Nanobody changes against a bacterial THAP4-like heme-binding beta-barrel domain-containing protein

Target sequence: MAHTFLLEPGRWAMQGNWLERNGMPISVKGMTLVAWNRDNWFTMATKLIFPGSDRSEISLQYKGRLHEGERQYTFLLQHNILGQVEGEGWIGLDTIVQRYWVIGDRQRRSGFETLHRISEDRYYLSSGILAGHFLTNTMEVSLERQST

Starting nanobody, numbered sequentially along the chain: QVQLVESGGGVVQPGRSLRLSCAASGSVGELFGMGWYRQAPGKQRELVASIFVYIRYKNYADSVKGRFTISRDNSKNTMYLQMNSLKPEDTAVYYCYAMGFIEDEDNQLGADDYWGQGTQVTVSS

All structures and binding outcomes here were predicted by a computer model, and none was measured.

1. The starting nanobody, as the first template, received tyrosine in place of Phe101 and asparagine in place of Gly110, both in CDR3. Phe101 had rested on target Met31, Leu33, Ala45, Thr46 and Lys47, while Gly110 grazed Met31. Predicted binding was greatly reduced. No reliable pose emerged, so added bulk or polarity at either site could have been responsible.

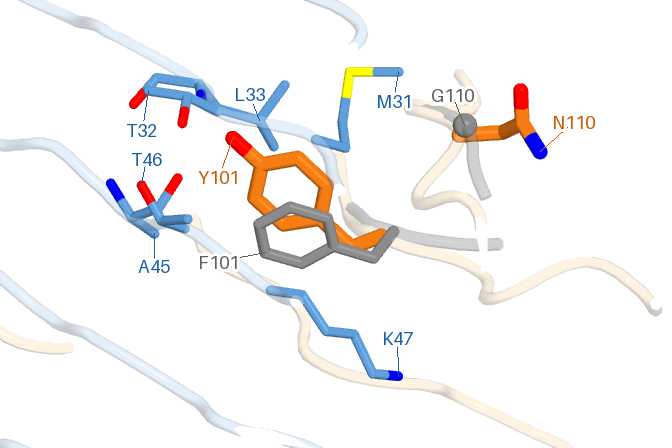
Tyr101 and Asn110 are overlaid on the template's pose near target Met31, Leu33 and Lys47, with old side chains gray, new ones orange and target residues blue. Each close-up shows one of several predicted models, with close polar atoms joined by dashes; the text counts only contacts that most of the models share.

2. Asparagine went in place of Glu30 in CDR1, and phenylalanine in place of Tyr57 in CDR2. Glu30 had formed a salt bridge with target Lys47, and Tyr57 had leaned on target Asn37 and Trp41. The pair was predicted to impair binding severely. The model could not place the nanobody with confidence. Losing the charge that paired with Lys47 was a plausible cause, though the missing hydroxyl could also have mattered.

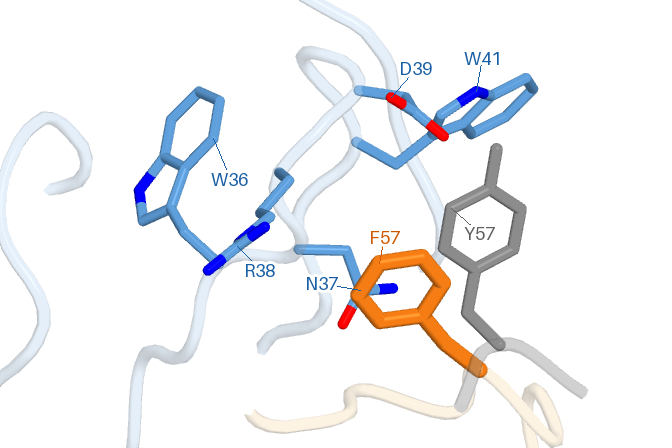
Phe57 is overlaid on the template's pose near target Asn37 and Trp41.

3. This round put asparagine in place of both Ile55 and Gln108. Ile55, in CDR2, had touched target Thr43 and Lys63, and Gln108, in CDR3, had hydrogen-bonded to target Lys29. Predicted binding was improved, and the variant became the template. Asn55 hydrogen-bonded to Thr43, and Asn108 kept the bond to Lys29. The binder's Asp106 backbone also bonded to Lys29, and its Asn107 reached target Pro51. Short amides appeared to suit these polar partners, although neither change could be credited alone.

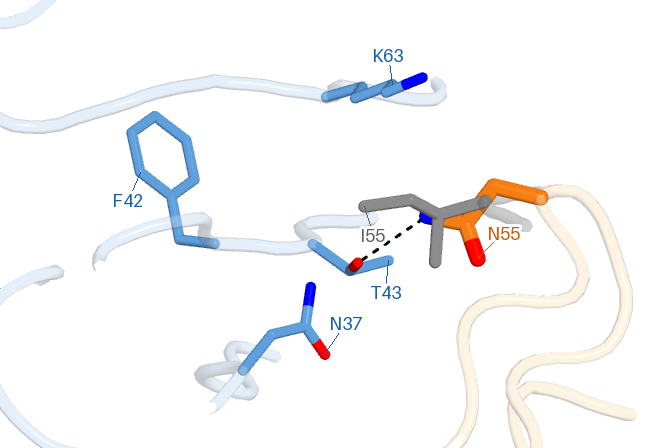
Asparagine in place of Ile55 is shown with target Thr43 and Lys63.

4. Leucine was tried in place of Tyr57, which touched target Asn37, with tyrosine in place of Phe101, which covered target Met31, Leu33, Ala45 and Lys47. The changes were predicted to diminish binding, and the template stayed. Leu57 met target Lys63 instead, and the binder's Phe52 also lost Asn37. Tyr101 kept the ring's contacts and added a hydrogen bond to the Ala45 backbone. Tyrosine could evidently fit there, which cast some suspicion on Asn110 in round 1.

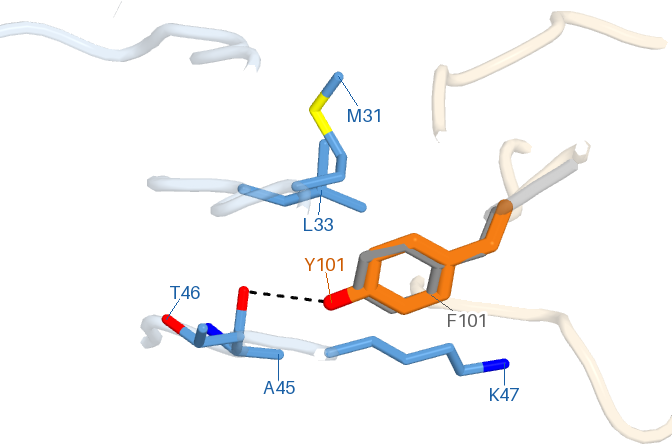
Tyrosine in place of Phe101 is shown with target Met31, Leu33, Ala45 and Lys47.

5. Leucine in place of Tyr57, beside target Asn37, was next paired with glutamate in place of Asp113, the CDR3 salt-bridge partner of target Arg11. Predicted binding fell steeply. Glu113 kept the bridge, but the nanobody shifted: Leu57 lay against target Gln61, Tyr62 and Lys63, the binder's Phe32 and Phe52 left target Ala35, and Phe32 also left Thr43. Displacement of these rings may have been the main cost.

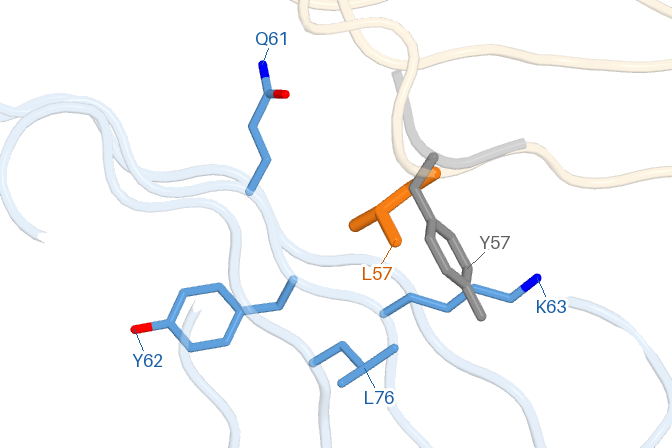
Leucine in place of Tyr57 is shown near target Gln61, Tyr62 and Lys63, with the old binder overlaid on the new pose.

6. The changes were serine in place of Asn59, a CDR2 residue at the fringe of target Asn37 and Arg38, and leucine in place of Asn108, which bonded to target Lys29. They were predicted to impair binding heavily. Ser59 stayed marginal, and Leu108, whose side chain cannot hydrogen-bond, hardly reached Lys29. The neighboring Asp106 and Asn107 lost their target contacts too, suggesting that Asn108 had helped hold this stretch of loop down.

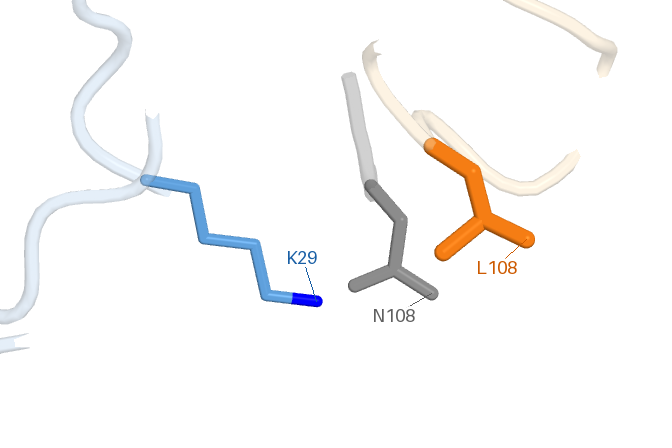
Leucine in place of Asn108 is shown with target Lys29.

7. CDR3 received glycine in place of Asn107 and alanine in place of Leu109. Asn107 had touched target Pro51, and Leu109 had sat against target Gly30, Lys47 and Ile49. Predicted binding was much reduced. Gly107 left Pro51, Ala109 no longer reached Lys47, and the hydrogen bonds from the binder's Asn55 and Asp106 disappeared. The smaller residues probably left the loop looser and the surface underfilled.

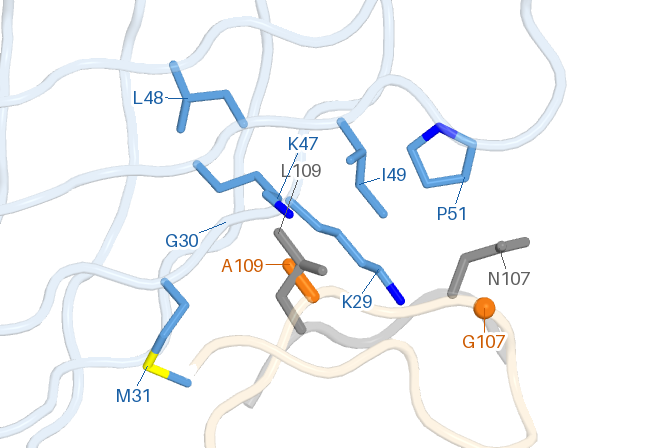
Gly107 and Ala109 are shown with target Gly30, Lys47, Ile49 and Pro51.

8. Tryptophan in place of Tyr57 was combined with threonine in place of Leu109, altering the contacts with target Asn37 and with target Gly30, Lys47 and Ile49, respectively. The combination was predicted to diminish binding sharply. In a shifted pose, Trp57 spread across target Trp41, Phe42, Thr43 and Lys63, while Thr109 bonded to the Gly30 backbone but lost Lys47. The new contacts apparently did not make up for the binder's Phe32 leaving target Ala35 and Thr43.

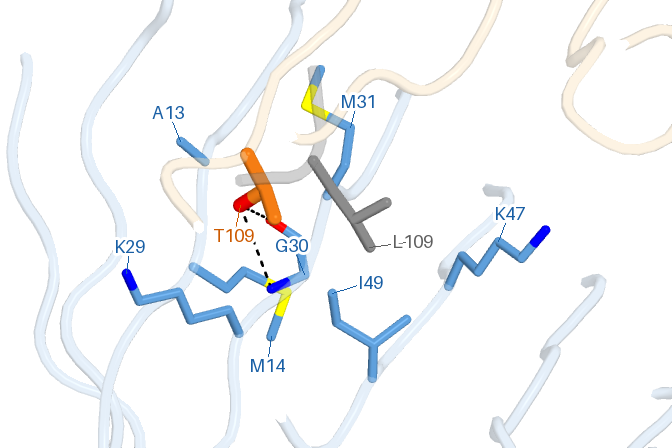
Threonine in place of Leu109 is shown with target Lys29, Gly30, Lys47 and Ile49.

9. Valine went in place of Asn55, the hydrogen-bond partner of target Thr43, and alanine in place of Gly110, at the edge of target Met31. Predicted binding dropped a long way. Val55 met target Gln61 and Gln78, Ala110 gained nothing, and the binder's Phe32 and Phe52 again left target Ala35. Either the lost polar side chain or a less flexible CDR3 could have unseated them.

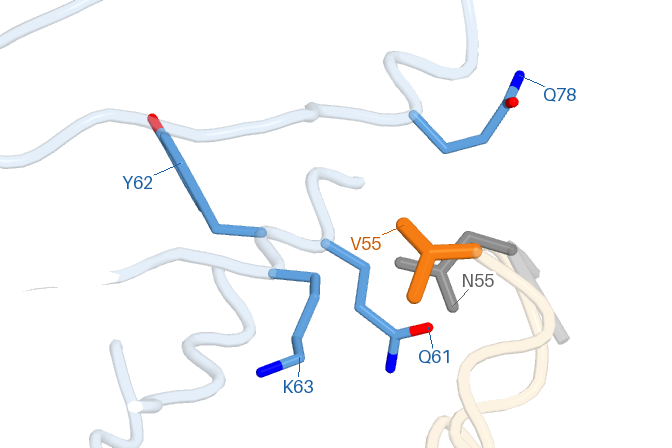
Valine in place of Asn55 is shown near target Gln61 and Gln78, with the old binder overlaid on the new pose.

10. This round placed asparagine in place of Tyr54 and proline in place of Phe101. Tyr54, in CDR2, had covered target Thr43, Ala45 and Gln61 and bonded to the Met44 backbone, while Phe101 covered the patch around target Leu33. Predicted binding was drastically reduced. No dependable pose was found, plausibly because two broad rings had been taken off the target's strands and proline also constrained the loop.

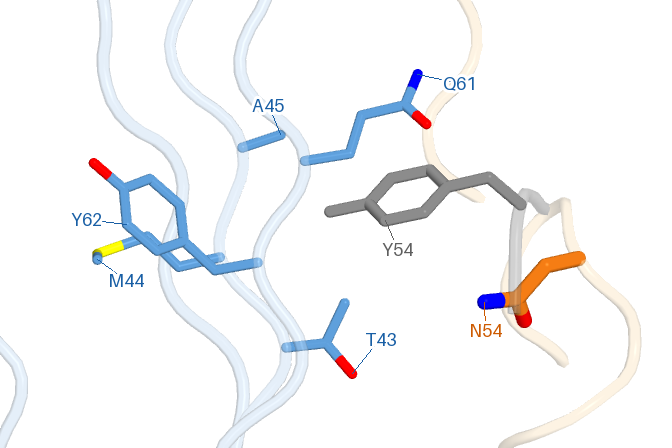
Asn54 is overlaid on the template's pose near target Thr43, Met44, Ala45 and Gln61.

11. Asparagine in place of Tyr54, the ring over target Thr43, Ala45 and Gln61, came this time with valine in place of Gly110, near target Met31. The pair was predicted to impair binding greatly. Asn54 held only a hydrogen bond to Gln61, Val110 remained peripheral, and the pose moved, taking the binder's Phe32 and Phe52 off target Ala35. A small amide seemed a poor substitute for the ring, though the resemblance to round 9 also implicated position 110.

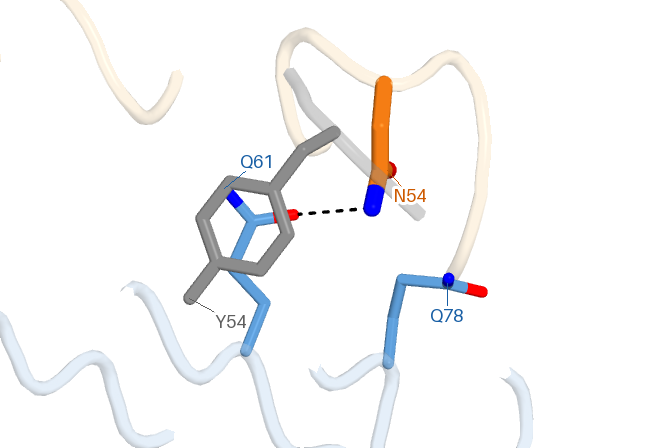
Asparagine in place of Tyr54 is shown near target Gln61 and Gln78, with the old binder overlaid on the new pose.

12. Arginine was introduced in place of Tyr97, which brushed target Arg11, and aspartate in place of Leu109, which lay on target Gly30, Lys47 and Ile49. Predicted binding suffered a large loss. The complex had no trustworthy pose. Arg97 may have repelled Arg11, and a carboxylate beside Ile49 was probably costly even with Lys47 nearby.

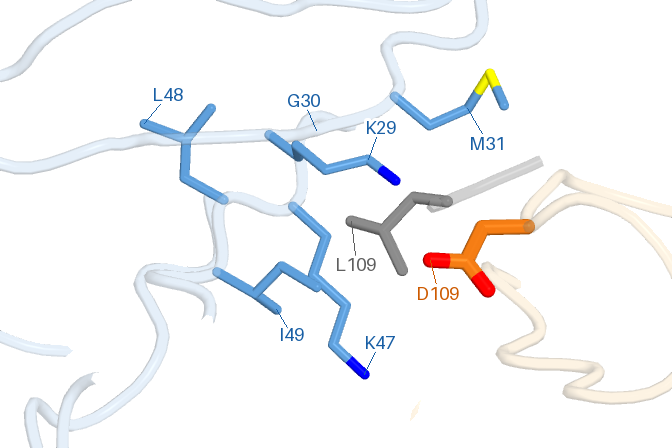
Aspartate in place of Leu109 is shown with target Gly30, Lys47 and Ile49.

13. The variant carried glutamine in place of Phe32 and proline in place of Tyr97. Phe32, in CDR1, had spanned target Leu33, Ala35, Thr43 and Ala45, whereas Tyr97 scarcely met target Arg11. These changes were predicted to diminish binding substantially. Gln32 kept only Leu33 and bonded to target Gln61, and Pro97 made no stable contact. The largely nonpolar patch likely needed a ring, though proline may also have distorted the base of CDR3.

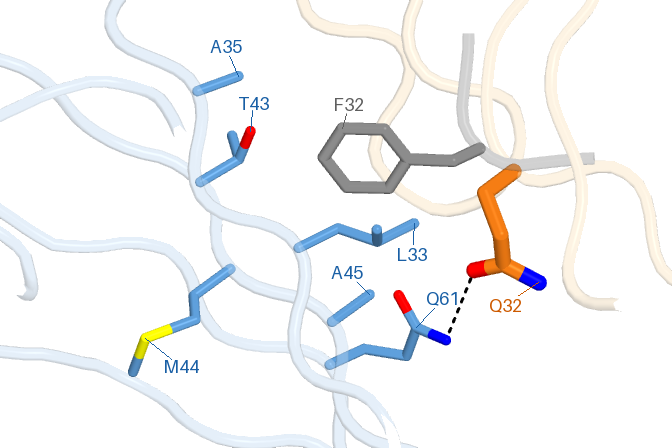
Glutamine in place of Phe32 is shown with target Leu33, Ala35, Thr43, Ala45 and Gln61.

14. Arginine in place of Asn55 and glycine in place of Asn107 altered the residues facing target Thr43 and Pro51, respectively. Predicted binding was far lower. Without a credible pose, the cause stayed uncertain. A long cation may have fitted poorly near target Lys63, and glycine may have loosened CDR3.

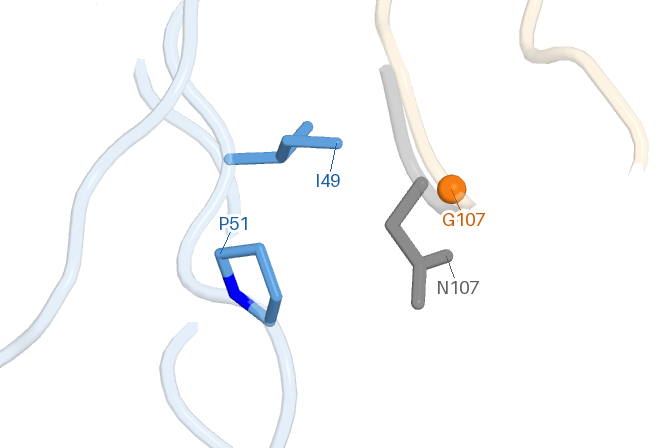
Glycine in place of Asn107 is shown with target Ile49 and Pro51.

15. Asparagine went in place of Leu109, which touched target Gly30, Lys47 and Ile49, and alanine in place of Gly110, next to target Met31. The changes were predicted to impair binding severely. No convincing arrangement was found. Asparagine is near leucine in size, so its polarity was one suspect, and the loss of glycine was another.

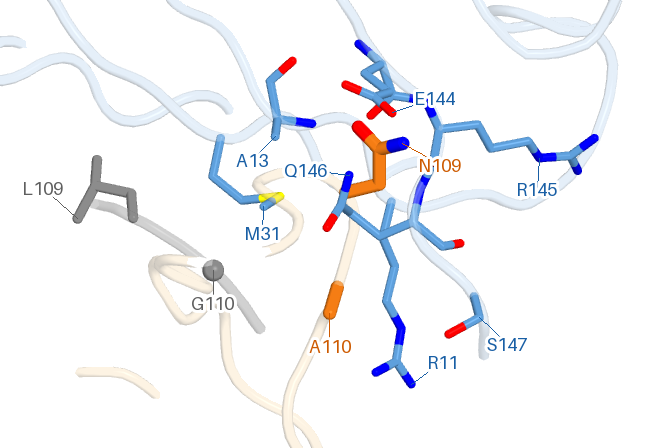
Asn109 and Ala110 are overlaid on the template's pose near target Arg11, Ala13 and Met31.

16. Leucine in place of Phe101 was joined by serine in place of Leu109. Between them, the old residues had covered target Gly30, Met31, Leu33, Ala45, Lys47 and Ile49. Predicted binding was strongly reduced. The model settled on no firm pose, perhaps because both changes stripped nonpolar surface from the same region.

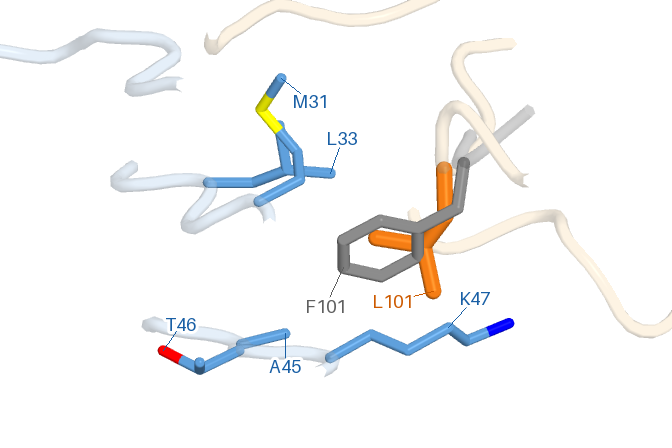
Leu101 is overlaid on the template's pose near target Met31, Leu33, Ala45 and Lys47.

17. This round used valine in place of Gly110, bordering target Met31, and glutamate in place of Asp113, paired with target Arg11. They were predicted to diminish binding greatly. The salt bridge survived and Val110 stayed marginal, yet the binder's Phe32 and Phe52 left target Ala35 and made contact with Gln61. The local contacts did not explain this, but each change had accompanied a similar rearrangement before, hinting that CDR3 geometry influenced the other loops.

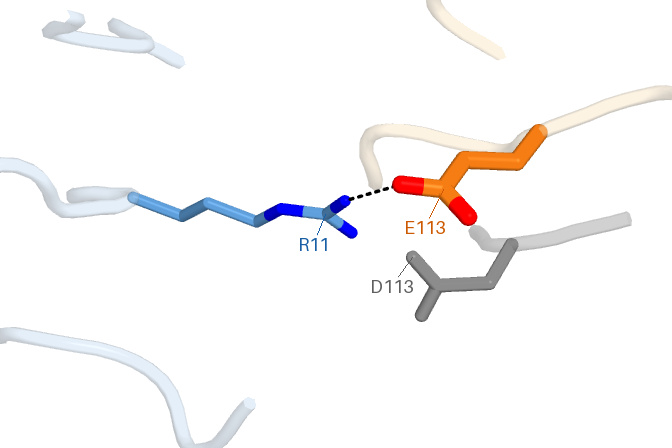
Glutamate in place of Asp113 is shown with target Arg11.

18. Aspartate went in place of Glu30, the salt-bridge partner of target Lys47, and valine in place of Leu109, which rested on target Gly30, Lys47 and Ile49. The pair was predicted to boost binding, and the variant became the template. Asp30 kept the bridge despite lying near the like charge of target Glu57. Val109 retained leucine's contacts and added target Met31, while the binder's Phe32 regained target Met44. Shorter side chains with unchanged chemistry may have allowed a closer fit, though their separate effects were unknown.

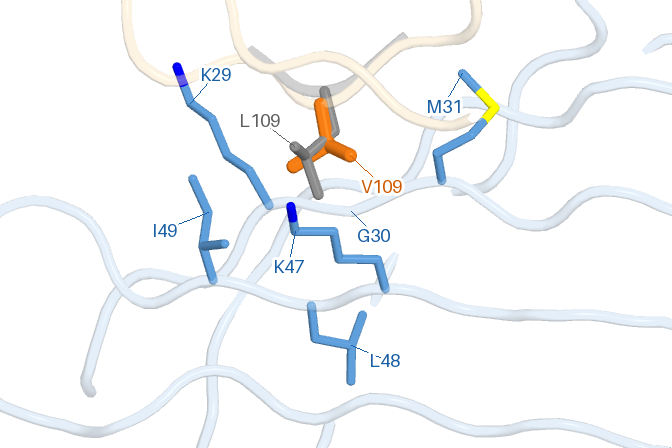
Valine in place of Leu109 is shown with target Gly30, Met31, Lys47 and Ile49.

The best design carried Asn55 and Asn108 from round 3 and Asp30 and Val109 from round 18. Its modelled interface was confident, and its predicted binding was greatly improved over the start.

Final nanobody: QVQLVESGGGVVQPGRSLRLSCAASGSVGDLFGMGWYRQAPGKQRELVASIFVYNRYKNYADSVKGRFTISRDNSKNTMYLQMNSLKPEDTAVYYCYAMGFIEDEDNNVGADDYWGQGTQVTVSS

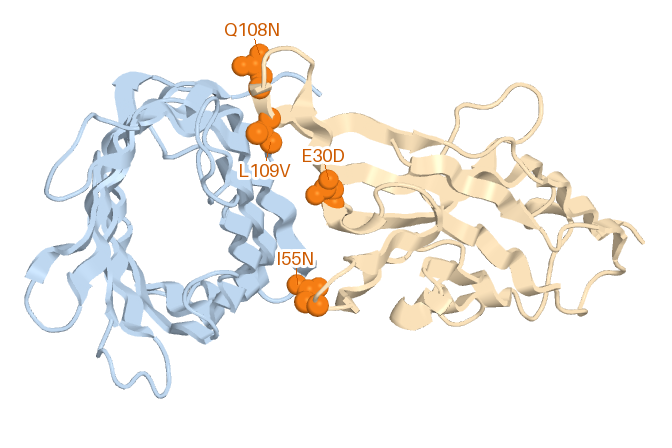
The final complex is shown with the target pale blue, the binder pale orange and the side chains that differ from the start as orange spheres.

Because changes always came in pairs, preferences at single positions remained inferences. The predictions favored aromatic residues at binder positions 32, 52, 54 and 101, covering the target's strands around Met31, Leu33, Ala35, Thr43 and Ala45. At binder position 109 they favored a branched nonpolar side chain, valine or leucine, against target Gly30 and Ile49. Around this core they favored an acid at binder position 30 for target Lys47, aspartate at 113 for target Arg11, and asparagines at 55, 107 and 108 for target Thr43, Pro51 and Lys29, respectively.

The predictions disfavored variants that removed the core rings, made position 109 polar or very small, lengthened Asp113, or replaced Tyr57 or Gly110, even though that glycine hardly touched the target. New hydrogen bonds to target Gln61 accompanied poorer predicted binding whenever the binder's position 32 also lost its hold on target Ala35 and Thr43.